# Editing a Minibinder Against an Alphaproteobacterial Globin

The target was a globin from Alphaproteobacteria.

Target sequence: MTGELPVDPYEQSNANAGAAPYDSAKLVADFGGREGIARIAARTVDLSEADPRIADIFAAHDMVRLKRTLGEQFCFLLGAGCDYTGRDMRSAHAEMGVTKADLNALVENLQRAMGEAGVPFSSQYRLLAKLAPMSRDVVVR

Starting binder sequence: DDDADWELQFFARFARTLLKEFKDYLKKNTSPKNSELVKEFLEALRALIDAIKEAEDDDDDLDDEEYAKLKKMMDKAVDILDKIKESN

Modelled complex:
Amino acid sequence: MTGELPVDPYEQSNANAGAAPYDSAKLVADFGGREGIARIAARTVDLSEADPRIADIFAAHDMVRLKRTLGEQFCFLLGAGCDYTGRDMRSAHAEMGVTKADLNALVENLQRAMGEAGVPFSSQYRLLAKLAPMSRDVVVR
Amino acid sequence: DDDADWELQFFARFARTLLKEFKDYLKKNTSPKNSELVKEFLEALRALIDAIKEAEDDDDDLDDEEYAKLKKMMDKAVDILDKIKESN
Repeated sequence: MTGELPVDPYEQSNANAGAAPYDSAKLVADFGGREGIARIAARTVDLSEADPRIADIFAAHDMVRLKRTLGEQFCFLLGAGCDYTGRDMRSAHAEMGVTKADLNALVENLQRAMGEAGVPFSSQYRLLAKLAPMSRDVVVR
Repeated sequence: DDDADWELQFFARFARTLLKEFKDYLKKNTSPKNSELVKEFLEALRALIDAIKEAEDDDDDLDDEEYAKLKKMMDKAVDILDKIKESN
């Protein structure tokens, strides 16, 4: 809880992560295990916070909480065995005004973070394919 | 197209990237050892590209069944490319 702001109560469930997890030891290893996954999530947030295309979306949010919950989401989806403790995708993105262009920029930053970490293209695709349907809950147009 | 379904744009972008990955592989490996896998890959990629174009022409947003169909086709193409790379 270091540096995180208090939040209103909500029902926690791994289902809030937005999709069922993979079950592939190779996929988890390609991401560098739980620690590598957390580094990729944190790097994606860092890149996005510094990205003038979308920095304003991130500026009003608890970055410590975002890095932790994003890392949990990726860890859960990739099958590395974490529990996801954040809100569901619609609630987490409510009132953010995320456009398709914003989401494209976020995906580019995530791909850059995965590429820097040496994640193979096929494994990068697999994470993104889990996330892509969540665009329906994230994008307001 | 700024009205295009974001999920469909995702598949179109990754189909192009998958083709680029294959072309880059061939530049480094001018004689792939398993020509049947190469044929299978090209057939899978062609089927995927055709399905994406049909969905783009439809103008409707992807529903869950359409997304799952495209994802299955993309997964197949990605898996075959991995097998090609591993067989070398």

All structures and outcomes described here were predicted by a structural model, and none was verified by measurement.

## Glu7Asp and Thr17Ile

Next to the starting design, the first incumbent, the Glu7Asp/Thr17Ile mutant was predicted to bind worse. In binder helix 1, Glu7 had lain against target Pro133 and Arg136. The shorter aspartate kept a salt bridge to Arg136 and hydrogen-bonded to target Ser135, but gave up that packing. Ile17, like threonine, rested on target Phe121. Lost packing may explain the decline, although neither edit was isolated, and both were discarded.

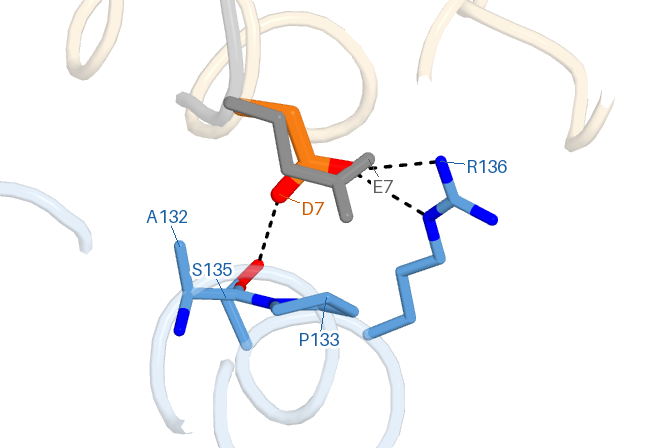
Glu7Asp, with the old side chain gray, the new one orange, and target Ala132, Pro133, Ser135 and Arg136 blue. In every panel, a dashed line is a polar contact in that particular model; only those that persist from model to model count as bonds in the text.

## Thr17Gln and Asp79Asn

When Thr17Gln and Asp79Asn were modelled, the complex was stabilized. Gln17 stayed against target Phe121, and its longer side chain reached target Gln111 with a hydrogen bond. In binder helix 3, Asn79 made a hydrogen bond to target Arg126 where aspartate had made a salt bridge. The new bond to Gln111 was a plausible source of the gain, but the credit could not be divided. This mutant became the incumbent.

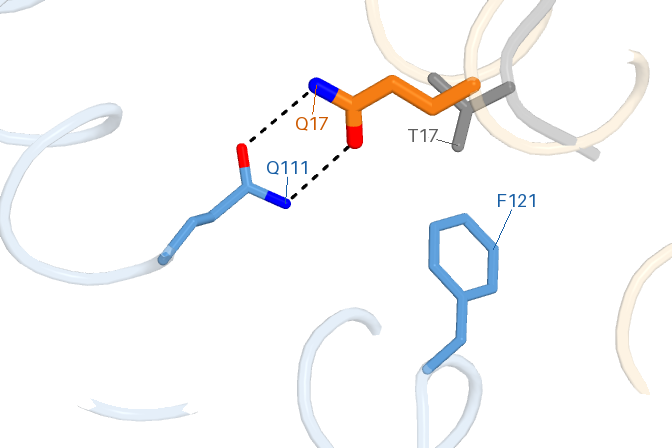
Thr17Gln beside target Gln111 and Phe121.

## Arg13Glu

The Arg13Glu mutant was predicted to bind about as well as the incumbent. Arg13, in binder helix 1, had hydrogen-bonded to target Asn104, whereas glutamate found no lasting partner. That bond therefore seemed dispensable. The edit was not kept.

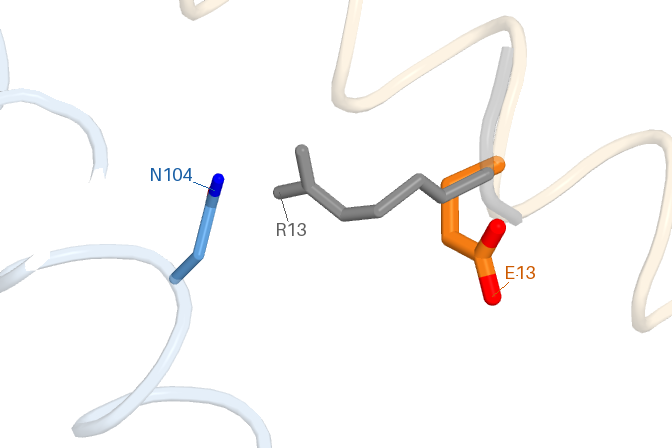
Arg13Glu beside target Asn104.

## Phe14Tyr

For Phe14Tyr, the model's call was that binding went down. Phe14, in binder helix 1, had nestled among target Phe121, Tyr125 and Leu128. Tyrosine preserved those contacts and added hydrogen bonds to the backbone of Phe121 and Tyr125. These perhaps failed to repay the cost of removing a hydroxyl from water and fitting it into a nonpolar site. Phenylalanine stayed.

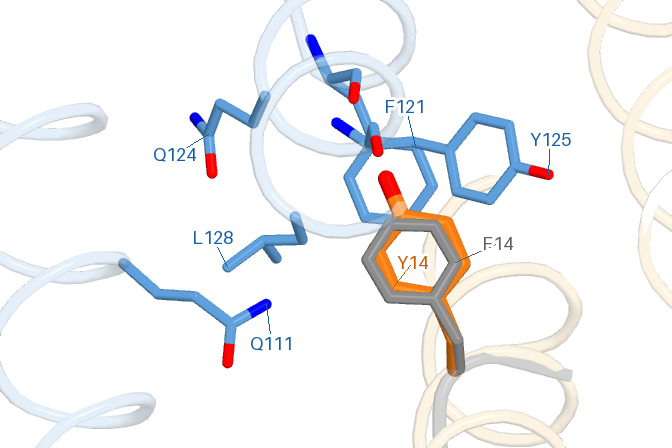
Phe14Tyr among target Gln111, Phe121, Gln124, Tyr125 and Leu128.

## Lys27Ala

The Lys27Ala mutant, modelled with the target, was seemingly no different as a binder. Neither side chain at this helix 1 position engaged the target steadily, so removing the charge presumably cost the interface little. The incumbent stood.

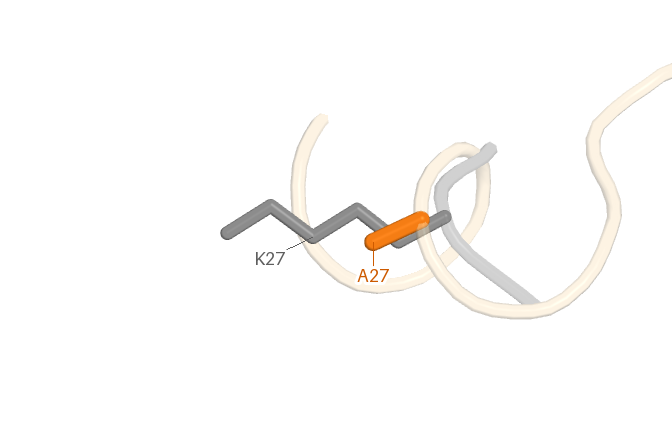
Lys27Ala, with no target residue near enough to draw.

## Phe10Met and Val78Lys

Per the model, Phe10Met with Val78Lys probably lowered affinity greatly. Binder Phe10 had fitted against target Tyr125, Leu128 and Ala132, while Val78 met target Ser122 and Tyr125 from helix 3. The mutant could not be placed reliably on the target, leaving its contacts unknown. Losing a rigid ring, bringing a charge into a packed surface, or both could have been responsible. Both edits were rejected.

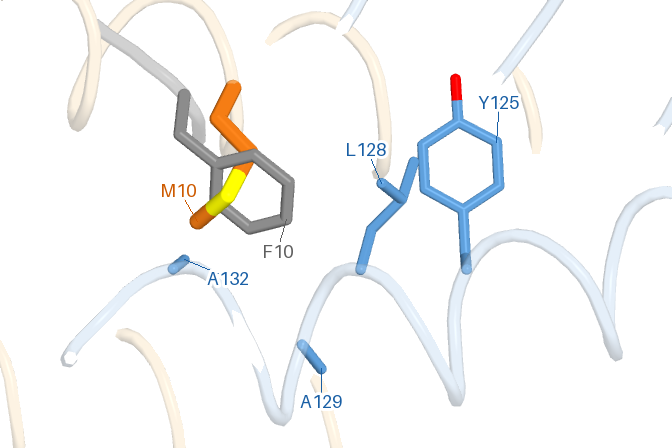
Phe10Met with target Tyr125, Leu128, Ala129 and Ala132.

## Phe14Asn and Asp82Met

Compared with the incumbent, the Phe14Asn/Asp82Met mutant was expected to bind worse. Small, polar Asn14 retained target Tyr125 but lost Phe121 and Leu128. In binder helix 3, Met82 merely leaned on target Ser122, where aspartate had made a hydrogen bond along with a salt bridge to target Arg126. Hydrogen bonds from binder Arg13, Gln17 and Asn79 also disappeared. Either edit might have done the damage, and neither was kept.

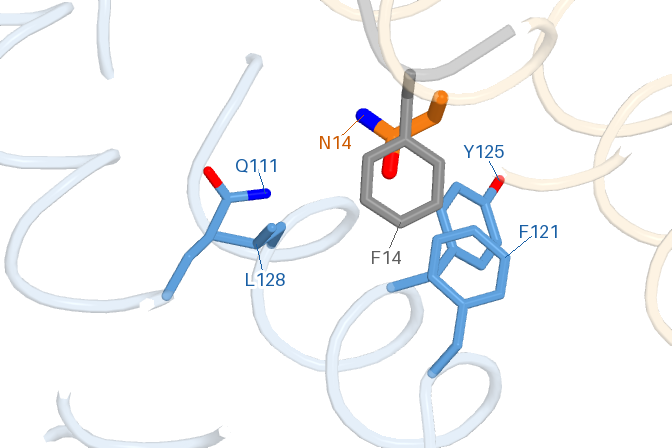
Phe14Asn among target Gln111, Phe121, Tyr125 and Leu128.

## Leu26Ile

When Leu26Ile was modelled, the complex was essentially unaffected. The edit exchanged similar hydrocarbon side chains in binder helix 1, and neither had a persistent contact with the target. Leucine was retained.

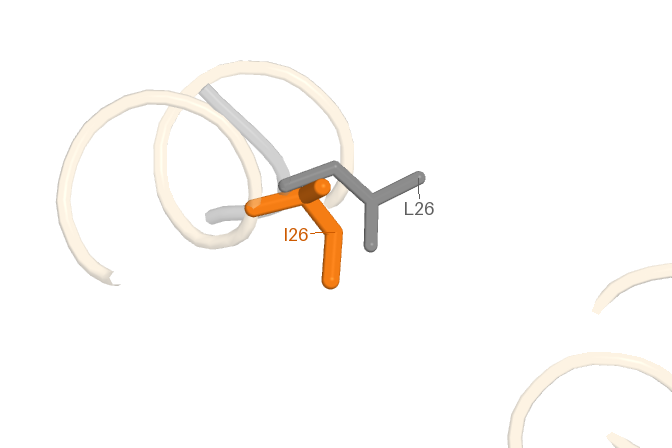
Leu26Ile, with no target residue within drawing range.

## Leu62Pro

The Leu62Pro mutant was predicted to bind the target better. Leu62, in a binder loop, had only grazed target Arg136, and proline made no lasting contact. Elsewhere, binder Glu7 gained contact with target Ala132, while binder Phe10 and Tyr67 drew away from target Tyr125 and Pro133, respectively. These shifts did not explain the gain; proline may have helped by restricting the loop's backbone. The mutant became the incumbent.

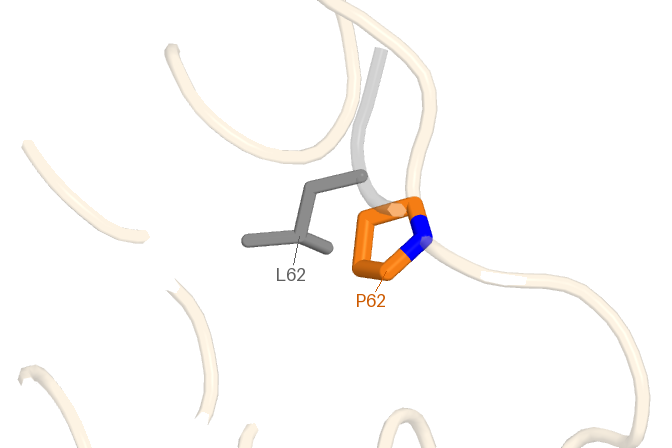
Leu62Pro, with no target residue close enough to show.

## Asn79Trp

The call for Asn79Trp was that predicted binding stayed flat. The bulky ring found no steady hold on the target, and target Arg126 lost both its hydrogen bond from binder Asn79 and its salt bridge with binder Asp82. Those polar links apparently contributed little on balance. Asparagine stayed.

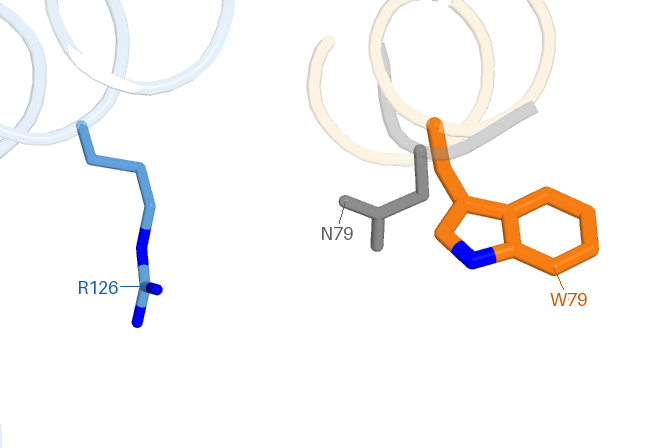
Asn79Trp beside target Arg126.

## Ala4Tyr and Asp60Asn

Modelled in the complex, the Ala4Tyr/Asp60Asn mutant was seemingly a weaker binder. Both edits lay in binder loops. Tyr4 kept alanine's backbone hydrogen bond to target Lys100, its ring adding no contact, while binder Asp3 lost a similar bond. Position 60 engaged the target in neither form. With other contacts both gained and lost, the cause remained unclear. Both edits were dropped.

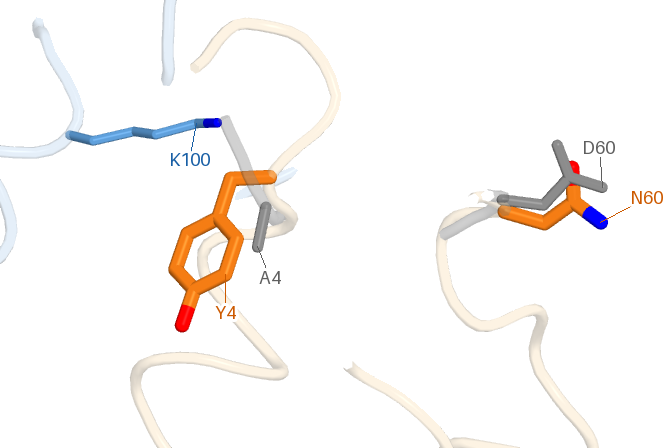
Ala4Tyr and Asp60Asn, shown with target Lys100.

## Phe14Met and Lys53Gln

According to the model, Phe14Met with Lys53Gln probably did not alter affinity. Methionine covered target Phe121, Tyr125 and Leu128 as phenylalanine had, while position 53, in binder helix 2, remained outside the interface. Taken with the tyrosine and asparagine mutants, this suggested that position 14 needed nonpolar bulk more than an aromatic ring. The incumbent was unchanged.

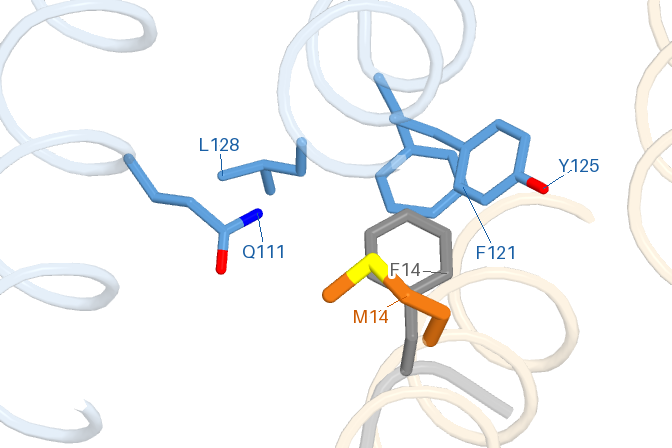
Phe14Met among target Gln111, Phe121, Tyr125 and Leu128.

## Gln9Glu and Ser35Thr

Beside the incumbent, the Gln9Glu/Ser35Thr mutant was predicted to bind about equally well. Gln9, in binder helix 1, had brushed target Lys100 and Asn104. Glutamate formed a salt bridge with Lys100, but binder Asp3 lost its backbone bond to that lysine, possibly an even trade. Position 35, in helix 2, had no steady target partner before or after. Neither edit was adopted.

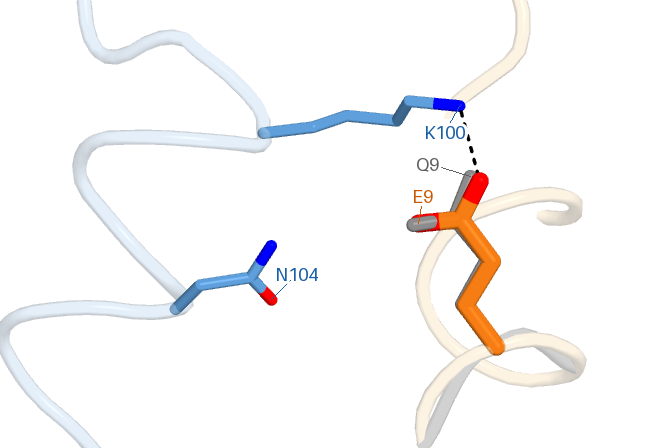
Gln9Glu beside target Lys100 and Asn104.

## Glu65Ala

Modelling Glu65Ala left the stability of the complex about the same. Although it lay in binder helix 3, neither glutamate nor alanine held on to the target, which probably explained the tolerance. Glutamate stayed.

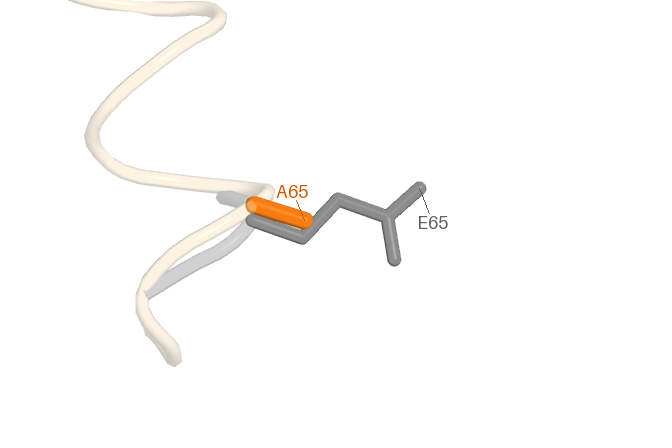
Glu65Ala, with no target residue near enough to include.

## Trp6Ile

The Trp6Ile mutant was predicted to bind far worse. In binder helix 1, the indole of Trp6 had spanned target Lys100, Leu103, Val107, Ala132 and Ser135 and hydrogen-bonded to Asn104. Isoleucine no longer reached Val107 or Ala132 and had no side-chain donor for Asn104. Hydrophobicity alone thus seemed insufficient without the ring's breadth or its polar NH. The edit was rejected.

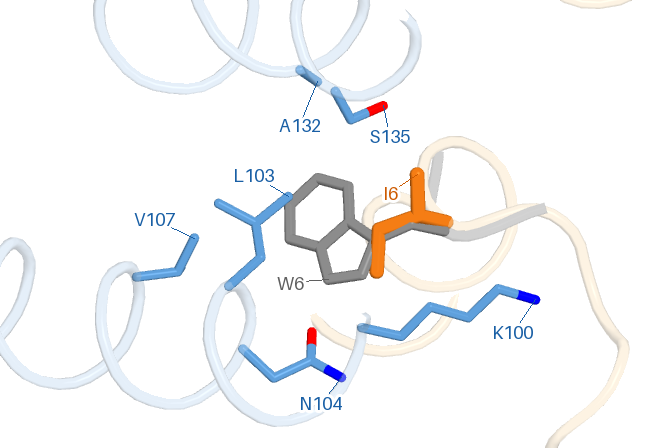
Trp6Ile among target Lys100, Leu103, Asn104, Val107, Ala132 and Ser135.

## Asp64Glu

For Asp64Glu, computed binding came out flat. Asp64, in binder helix 3, had formed a salt bridge with target Arg136, which the longer glutamate did not maintain. The bridge seemed expendable, at least while the negative charge remained. Aspartate was retained.

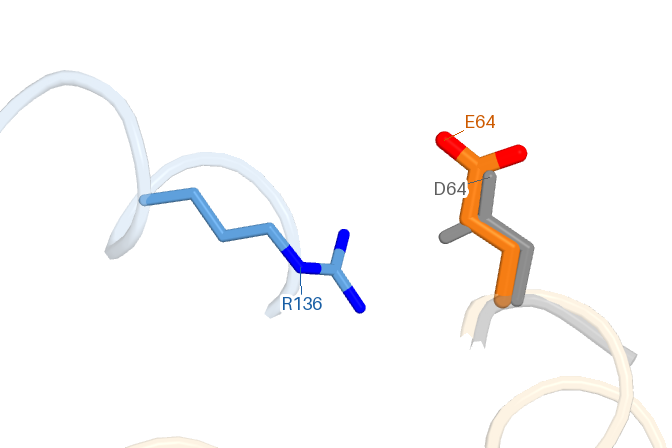
Asp64Glu beside target Arg136.

## Asp5Glu and Asp64Gln

The Asp5Glu/Asp64Gln mutant, modelled with the target, appeared to be a weaker binder. Binder loop position 5 only skimmed target Lys100 in either form. Gln64 replaced the salt bridge to target Arg136 with a glancing contact. Since Glu64 had lost that bridge without penalty, the missing charge may have mattered more, though an effect of Asp5Glu could not be excluded. Neither edit was kept.

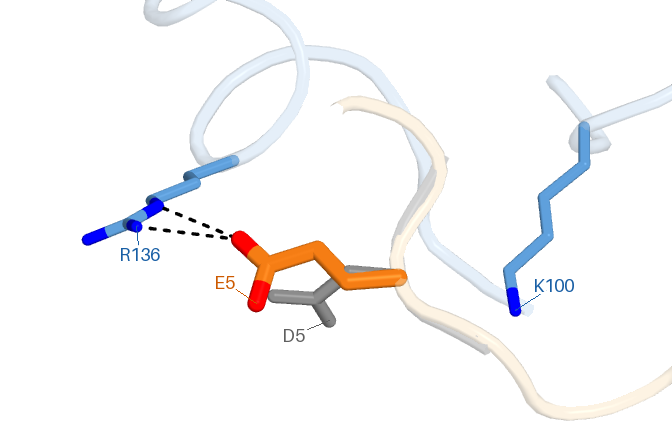
Asp5Glu, shown with target Lys100 and Arg136.

## Trp6Gln and Glu7Val

Per the model, Trp6Gln with Glu7Val probably reduced affinity sharply. Gln6 touched target Lys100, Leu103 and Ser135 and hydrogen-bonded to the Lys100 backbone but, like isoleucine, lost Val107, Ala132 and Asn104. Val7 forfeited the salt bridge to target Arg136 and made only light contact with Ala132, Pro133 and Ser135. Given Trp6Ile, losing the indole might have sufficed, leaving valine's share uncertain. Both edits were discarded.

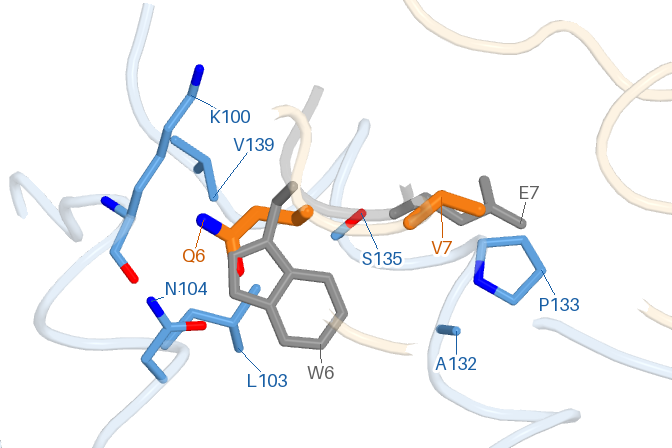
Trp6Gln and Glu7Val among target Lys100, Leu103, Asn104, Ala132, Pro133, Ser135 and Val139.

## The resulting design

The best design overall carried Thr17Gln, Leu62Pro and Asp79Asn. It was predicted to bind far better than the starting design, through a confidently modelled interface.

Final binder sequence: DDDADWELQFFARFARQLLKEFKDYLKKNTSPKNSELVKEFLEALRALIDAIKEAEDDDDDPDDEEYAKLKKMMDKAVNILDKIKESN

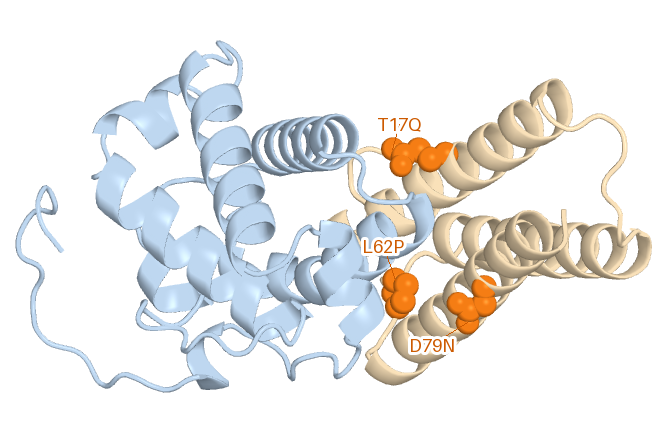
The whole final complex, with the target pale blue, the binder pale orange, and side chains that differ from the start as orange spheres.

## What the target wanted from a binder

The predictions favored a largely nonpolar interface carried by binder helices 1 and 3. The clearest preference was for tryptophan at position 6, reaching target Val107 and Ala132 while bonding to Asn104. Position 14 suited a large nonpolar side chain, phenylalanine or methionine, against target Phe121, Tyr125 and Leu128. Keeping binder Phe10 and Val78 was also favored, although they were tested only together.

Around this core, the predictions favored the combination of Gln17, within reach of target Gln111, and Asn79, along with proline at loop position 62. Paired edits suggested retaining Glu7 and an acidic residue at 64 near target Arg136, and perhaps Asp82 near target Ser122. Binder positions 9, 13, 26, 27, 35, 53, 65 and 79 each tolerated a substitution with little change.

The changes to avoid, by these predictions, were a smaller side chain at 6, a polar group at 14, and methionine at 10 combined with lysine at 78. An added hydrogen bond or salt bridge did not by itself ensure better predicted binding.